# Designing a minibinder for a Bacillales monooxygenase

A protein surface that mixes oily and charged side chains poses an awkward problem. A binder gains by covering the oily parts, but in doing so it takes water away from nearby charges, which then need partners of their own. This monooxygenase from Bacillales offered such a site, spread across helix and strand, to a minibinder of 94 residues.

Target sequence, possibly one domain of the enzyme: MSAITINAILTAKPGKEDLLLKELQAVLEPSRAEAGCVQYVLHESMEKQGVFVFYEIWKDEEALKAHVEADHYKNYREKTADLVAERQVFRLRQI

Starting binder: SRLRRRVLEAIEEVENPELRELLREFFRKTEGVIEDMVQMGVDPRSFAEKKLAKFVRENAGLEIPDDEIEEFAEALIEIVREEIEEHQRRMRKQ

Predicted complex (target, then binder):
């Protein structure tokens, strides 16, 4: 068994920063409530306005799969599609 | 993106025009989730068998044969799995 770390880095389109932040904050509690969620934390960049980072830890592969398939996750992705200029997702291993 | 292109091409190969249109709408709503499956390495079978079939059956004006839905679901599964493998291969080289 090994926990899975995800970093998701989102850059808002110009003028969409507050709208994006609102949607990112809205997905926190439903995600944290998932049984397999170890951590689900949102950060904002102190250097670049409109850049946000999710730091996520999931118990295992089944937990991550459940998250990606969840209705609140689909809703979040759908609602933010037009707000995001750039999105990068990394699946990470501690070294 | 190659993922987007491949999925759209597979949708356009669907002969049933009602199913084709439903699949376009499904993909429009779920493209982000499918992209994340590739980037995170999440197997698509459960998604394709549950979410796609449910969407089609709930939104169809005419009954769509199960075998047509299943045929596209398998095509989607194949595309996403191949993209997962390619993504992971590229990560290992870097």
């Amino acid at each position: 068994m090994s926990a899975i770390t995800i970093n998701a880095i989102l850059t808002a389109k110009p003028g969409k920063e507050d709208l994006l932040l609102k949607e990112l904050q809205a997905v926190l509690e439903p995600s944290r409530a998932e049984a397999g969620c170890v951590q689900y934390v949102l950060h904002e960049s102190m250097e670049k306005q409109g850049v946000f980072v999710f730091y996520e830890i999931w118990k295992d592969e089944e937990a991550l799969k459940a998250h990606v398939e969840a209705d609140h996750y689909k809703n979040y992705r759908e609602k933010t599609a037009d707000l995001v200029a750039e999105r990068q997702v990394f699946r990470l291993r501690q070294i | 993106s190659r993922l987007r292109r491949r999925v759209l091409e597979a949708i356009e190969e669907v002969e049933n025009p009602e199913l084709r249109e439903l699949l376009r709408e499904f993909f429009r709503k779920t493209e982000g989730v499918i992209e994340d499956m590739v980037q995170m390495g999440v197997d698509p079978r459960s998604f394709a068998e549950k979410k796609l079939a449910k969407f089609v059956r709930e939104n169809a004006g005419l009954e769509i044969p199960d075998d047509e839905i299943e045929e596209f679901a398998e095509a989607l599964i194949e595309i996403v799995r191949e993209e997962i493998e390619e993504h992971q291969r590229r990560m290992r080289k870097q």

The binder's second helix carried most of the starting interface. Its V33, M37 and M40 lay against the target's nonpolar side chains, while its D36 paired with the target's R77 and R87. A loop and the third helix reached the target's K65, E69 and D71.

Every structure and outcome here is a computer prediction, and none was measured in a lab. Each candidate was built on the baseline, the best design up to that point, and its substitutions were kept only if it did better.

## 1. V33I + E35L + Q39E

The binder's V33 sat against the target's V68, Y73 and K74, E35 formed a salt bridge with the target's R77, and Q39 touched its V89. The result was a large predicted loss. E39 still reached V89, but I33 lost V68 and L35 found no steady partner. Giving up a salt bridge while disturbing a nonpolar contact probably accounted for the cost.

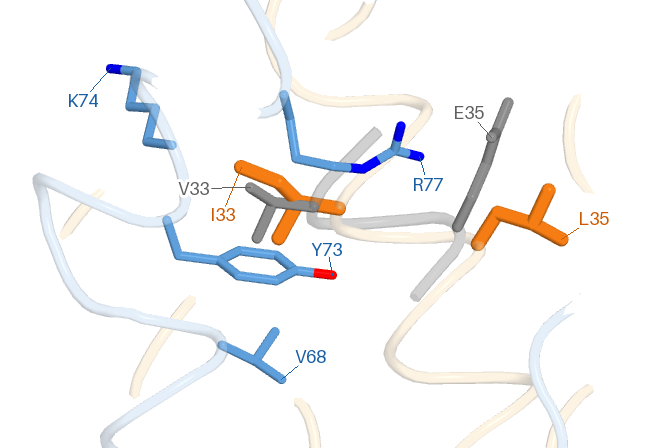
V33I and E35L near the target's V68, Y73, K74 and R77, with old side chains gray, new ones orange and target residues blue. Only one of the repeated predictions is pictured each time, with dashes for its possible hydrogen bonds; the description keeps to bonds found in a majority of the models.

## 2. K29I + V33I + D36N

K29 paired with the target's E78, V33 covered its V68, and D36 bonded to its Y73, R77 and R87. Computed binding fell sharply, leaving no reliable placement of the binder. Asparagine resembles aspartate in shape but lacks the charge that attracts arginines, a plausible liability among these substitutions.

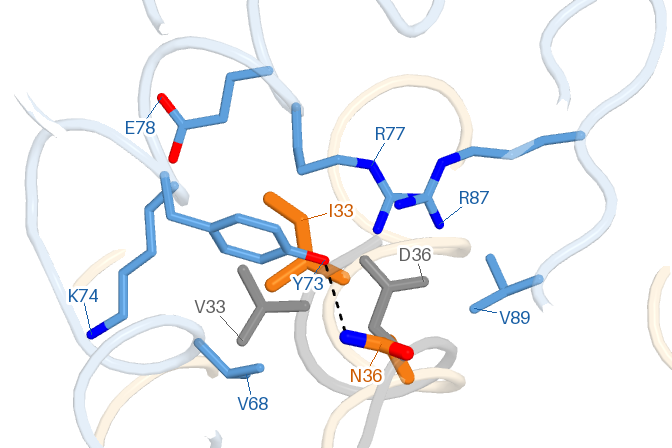
D36N and V33I beside the target's V68, Y73, R77 and R87.

## 3. V33A + D43N + F47Y

V33 rested on the target's V68, Y73 and K74, D43 only grazed its K65 and E69, and F47 leaned on E69. This candidate came out far behind in the prediction, with its position uncertain. Alanine may have been too small to cover the surface that valine did.

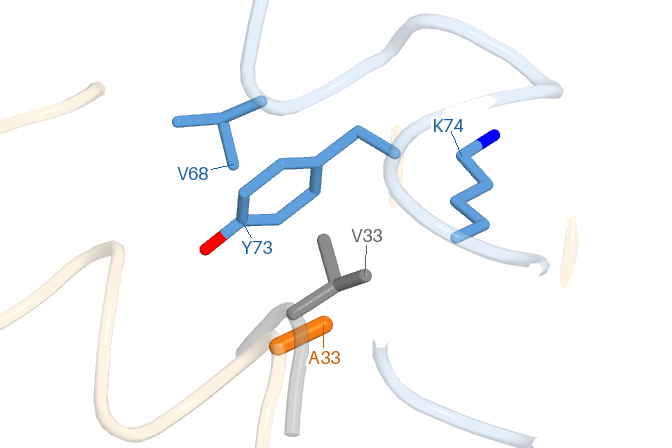
V33A with the target's V68, Y73 and K74.

## 4. V42E + S46K

V42, in the loop, touched the target's L64 and K65, and S46 hydrogen-bonded to its E69. Computed binding stayed about level, so the baseline stood.

The binder shifted. E42 formed a salt bridge with the target's K74 but sat close to the like-charged E69, while K46 had no lasting contact. The binder's R28 and K29 gained salt bridges to the target's D82, as V33 left V68 and E35 left R77. Gains and losses apparently cancelled.

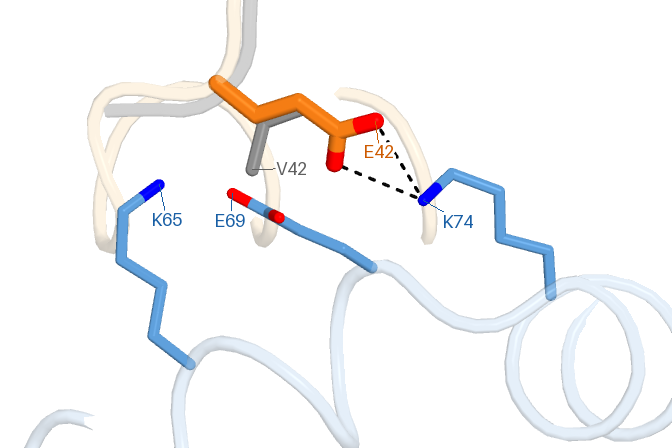
V42E near the target's K65, E69 and K74, with the old binder overlaid on the new pose.

## 5. D36Q + Q39S + V42Y

D36 engaged the target's Y73, R77 and R87, Q39 met its V89, and V42 met its L64 and K65. The modelled interaction became much weaker, and no clear binding arrangement emerged. A neutral residue facing the arginines could explain this, as could a bulky ring in the loop.

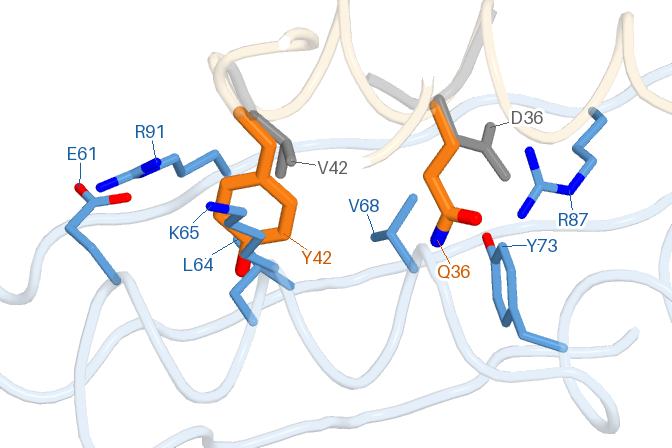
D36Q and V42Y, overlaid on the earlier pose, near the target's L64, K65, Y73 and R87.

## 6. D36E + M37K + K51L

D36 faced the target's arginines, M37 lay on its V68, and K51 bonded to its D71 and the backbone of E69. A large predicted loss followed, with no dependable pose. Glutamate preserved the charge at 36, but lysine brought a charge toward a nonpolar contact and leucine could not replace K51's polar bonds. Any of these changes might have contributed.

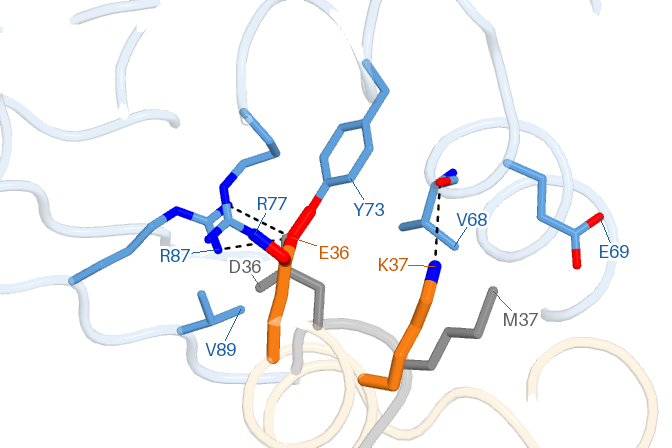
D36E and M37K among the target's V68, E69, Y73, R77 and R87.

## 7. K29M + G41K + K51E

K29 and K51 formed salt bridges with the target's E78 and D71, respectively, while G41 brushed its E61 and R91. Computed binding went down. M29 hardly reached E78, and K41 pressed against the like-charged R91. E51 found the target's K74 instead of D71, which seemingly did not repay the lost pairs and added repulsion.

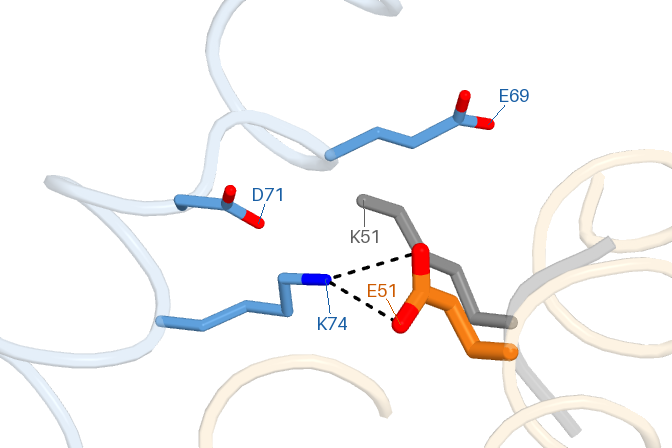
K51E with the target's E69, D71 and K74.

## 8. D36N + S46N

D36 held the target's Y73, R77 and R87, and S46 bonded to its E69. The prediction put this pair far behind, without a trustworthy pose. Since lysine had been tolerated at 46 in candidate 4, suspicion fell mainly on the missing charge at 36, though D36N was never tested alone.

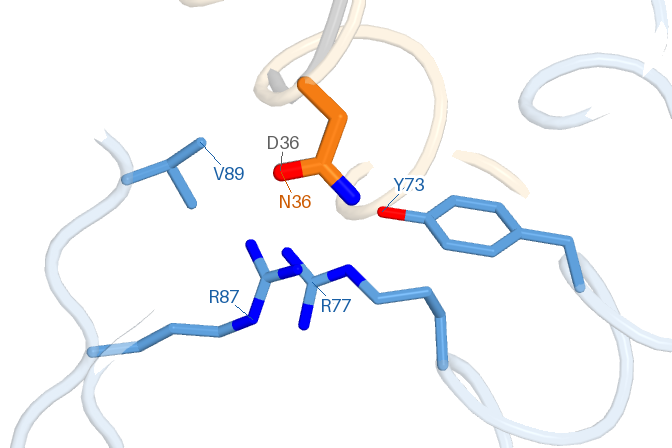
D36N, overlaid on the earlier pose, beside the target's Y73, R77 and R87.

## 9. G32Y + V42Y

The backbone of G32 hydrogen-bonded to the target's R77, and V42 nestled against its L64 and K65. The modelled interaction weakened greatly, and the binder's placement became doubtful. Glycine allows a helix to approach closely, so a tyrosine there, or in the loop, may have held the surfaces apart.

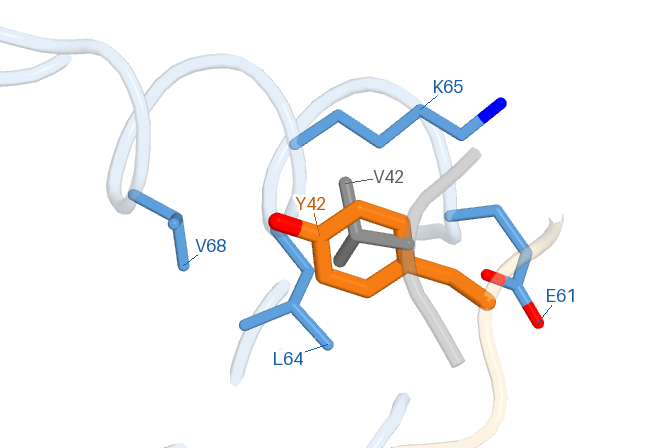
V42Y near the target's E61, L64, K65 and V68.

## 10. S46G + K51R

S46 and K51 both hydrogen-bonded to the target's E69, and K51 also paired with its D71. Computed binding dropped steeply, with no convincing pose. The contacts do not readily explain so large an effect, since arginine keeps the positive charge, but glycine may have loosened the third helix.

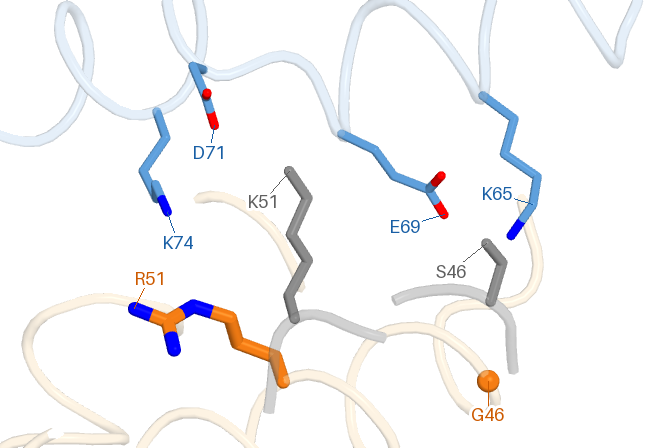
K51R and S46G near the target's K65, E69, D71 and K74.

## 11. K29Y + D36F + M40L

K29 paired with the target's E78, D36 paired with its R77 and R87, and M40 lay across its I6, L64 and V89. The predicted loss was large and the pose unresolved. Aromatic rings could not reproduce the salt bridges, a likely cost that obscured whatever leucine did at 40.

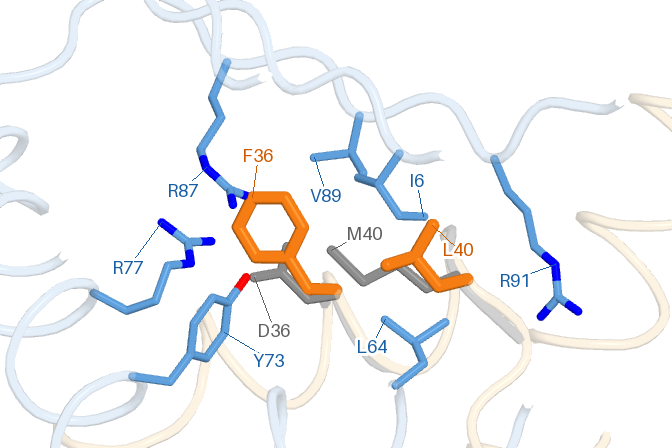
M40L and D36F, overlaid on the earlier pose, near the target's I6, L64, R77, R87 and V89.

## 12. K29R + S46D + F47Y

K29 formed a salt bridge with the target's E78, while S46 and F47 both contacted its E69. This candidate came out ahead in the prediction and became the baseline, carrying all three substitutions forward.

D46 formed a new salt bridge with the target's K65, despite lying near the negative E69. R29 touched E78 without a salt bridge, Y47 stayed on E69, and the binder's K51 lost its bond to that residue's backbone. The new charge pair may have helped, but its share could not be separated.

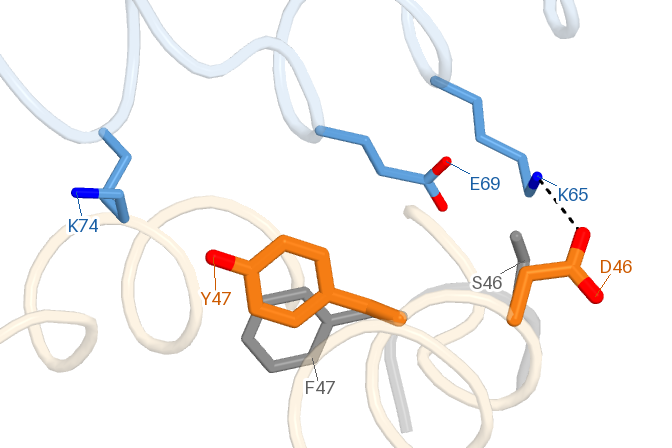
S46D and F47Y with the target's K65, E69 and K74.

## 13. R28Y + V33F + V42M

In the new baseline, R28 paired with the target's E78, V33 touched its V68 and K74, and V42 touched its L64, K65 and V68. The modelled interaction was much weaker, with no well-defined pose. Smaller and larger replacements for V33 had now both appeared in losing candidates, suggesting a close fit, although R28Y also removed a charge.

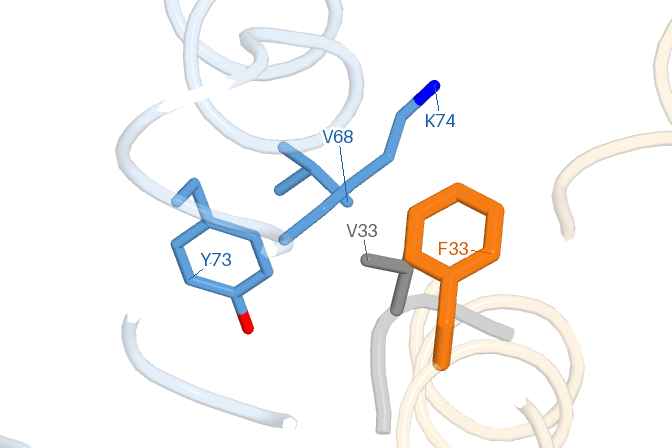
V33F beside the target's V68, Y73 and K74.

## 14. R29K + M37P + Q39K

R29 lay against the target's E78, M37 lay against its V68, and Q39 skimmed its V89. Computed binding went far down, and the binder could not be placed reliably. Proline was the likeliest cause, because it breaks backbone hydrogen bonding and would sit within the main binding helix.

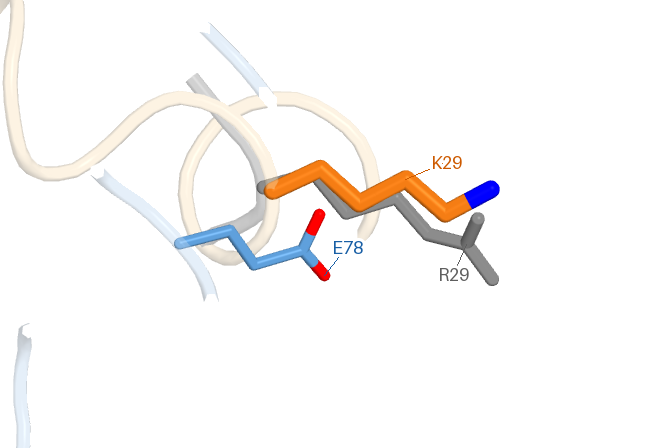
R29K, overlaid on the earlier pose, beside the target's E78.

## 15. R29K + R45K + Y47F

R29 touched the target's E78, R45 had no steady partner, and Y47 rested on the target's E69. The outcome was a predicted loss. K29 regained its salt bridge and K51 its backbone bond, but F47 made only faint contact with E69, and K45 remained unengaged. With D46 still present, this hinted that R29 or Y47 had contributed to the earlier gain, though R45K clouded the comparison.

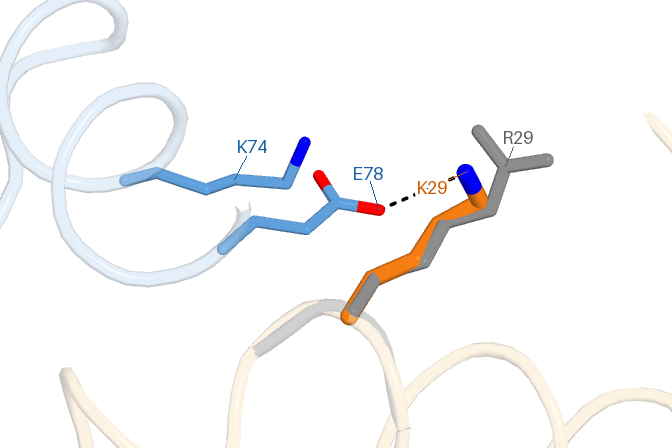
R29K near the target's K74 and E78.

## 16. M40F + V42I

M40 covered the target's I6, L64 and V89 and made a backbone hydrogen bond to its R91, while V42 touched its L64, K65 and V68. The modelled interaction got stronger, and both substitutions entered the baseline.

F40 kept the nonpolar contacts and added V68, though the R91 bond disappeared. I42 touched K65 and V68. Nearby, the binder's M37 moved from V68 to E69, and its Q39 bonded to the backbone of V89. The broad ring probably covered the oily patch more fully, perhaps with help from isoleucine.

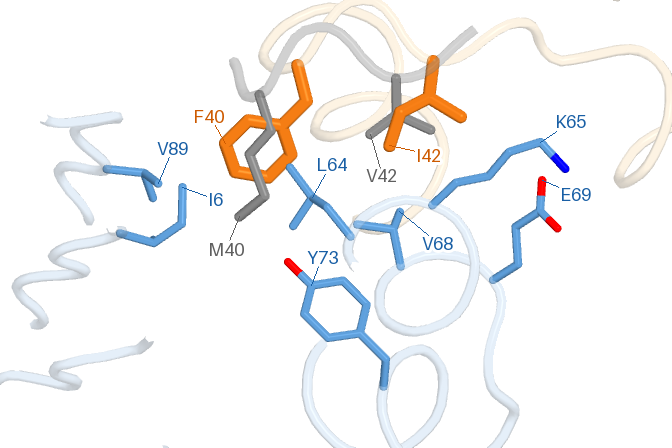
M40F and V42I among the target's I6, L64, K65, V68 and V89.

## 17. R28Y + D36E + D46S

R28 paired with the target's E78, D36 with its R77 and R87, and D46 with its K65. The candidate fell far behind in the prediction.

The binder shifted, with Y28 reaching the target's K13 and D82 and S46 left without a stable partner. E36 kept the arginine salt bridges and the bond to Y73, but the binder's G32 lost its bond to R77. The missing charge pairs at 28 and 46 were plausible causes, and the longer glutamate may also have displaced the helix.

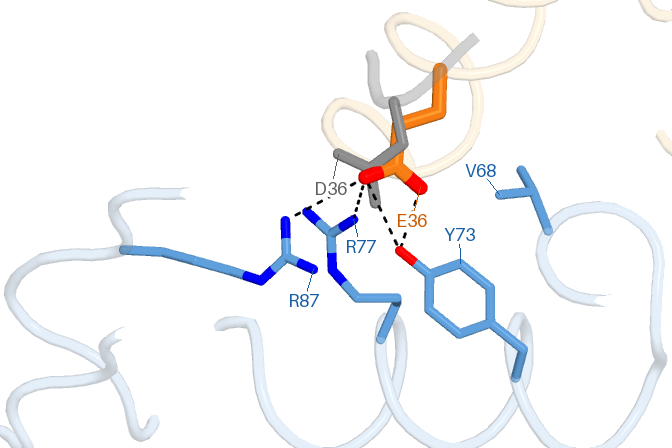
D36E with the target's V68, Y73, R77 and R87.

## What this target wants from a binder

The best design was candidate 16, combining K29R + M40F + V42I + S46D + F47Y. It had a confidently modelled interface and came out far ahead of the start in the prediction.

Final binder: SRLRRRVLEAIEEVENPELRELLREFFRRTEGVIEDMVQFGIDPRDYAEKKLAKFVRENAGLEIPDDEIEEFAEALIEIVREEIEEHQRRMRKQ

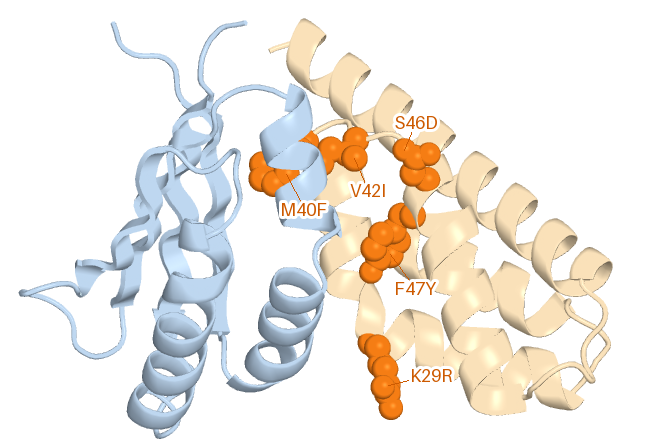
The final complex, with the target pale blue, the binder pale orange and side chains that differ from the start as orange spheres.

The predictions favor a nonpolar center, with phenylalanine at binder position 40 over the target's I6, L64, V68 and V89, flanked by valine at 33 and isoleucine at 42. Beside it, they favor aspartate at 36 facing the target's Y73, R77 and R87, with glycine at 32 and glutamate at 35 also engaging R77. Every candidate that replaced V33 or D36 suffered a large predicted loss, though always with other substitutions present.

Around the rim, the preferred arrangement pairs the binder's R28 with the target's E78, D46 with K65 and K51 with D71, while R29 rests on E78 and Y47 on E69. The predictions argue against neutralizing position 36, resizing 33, putting tyrosine at 32 or 42, introducing proline into the binding helix, or placing a positive charge beside the target's R91. Because substitutions always came in groups, these preferences are best supported as a combination.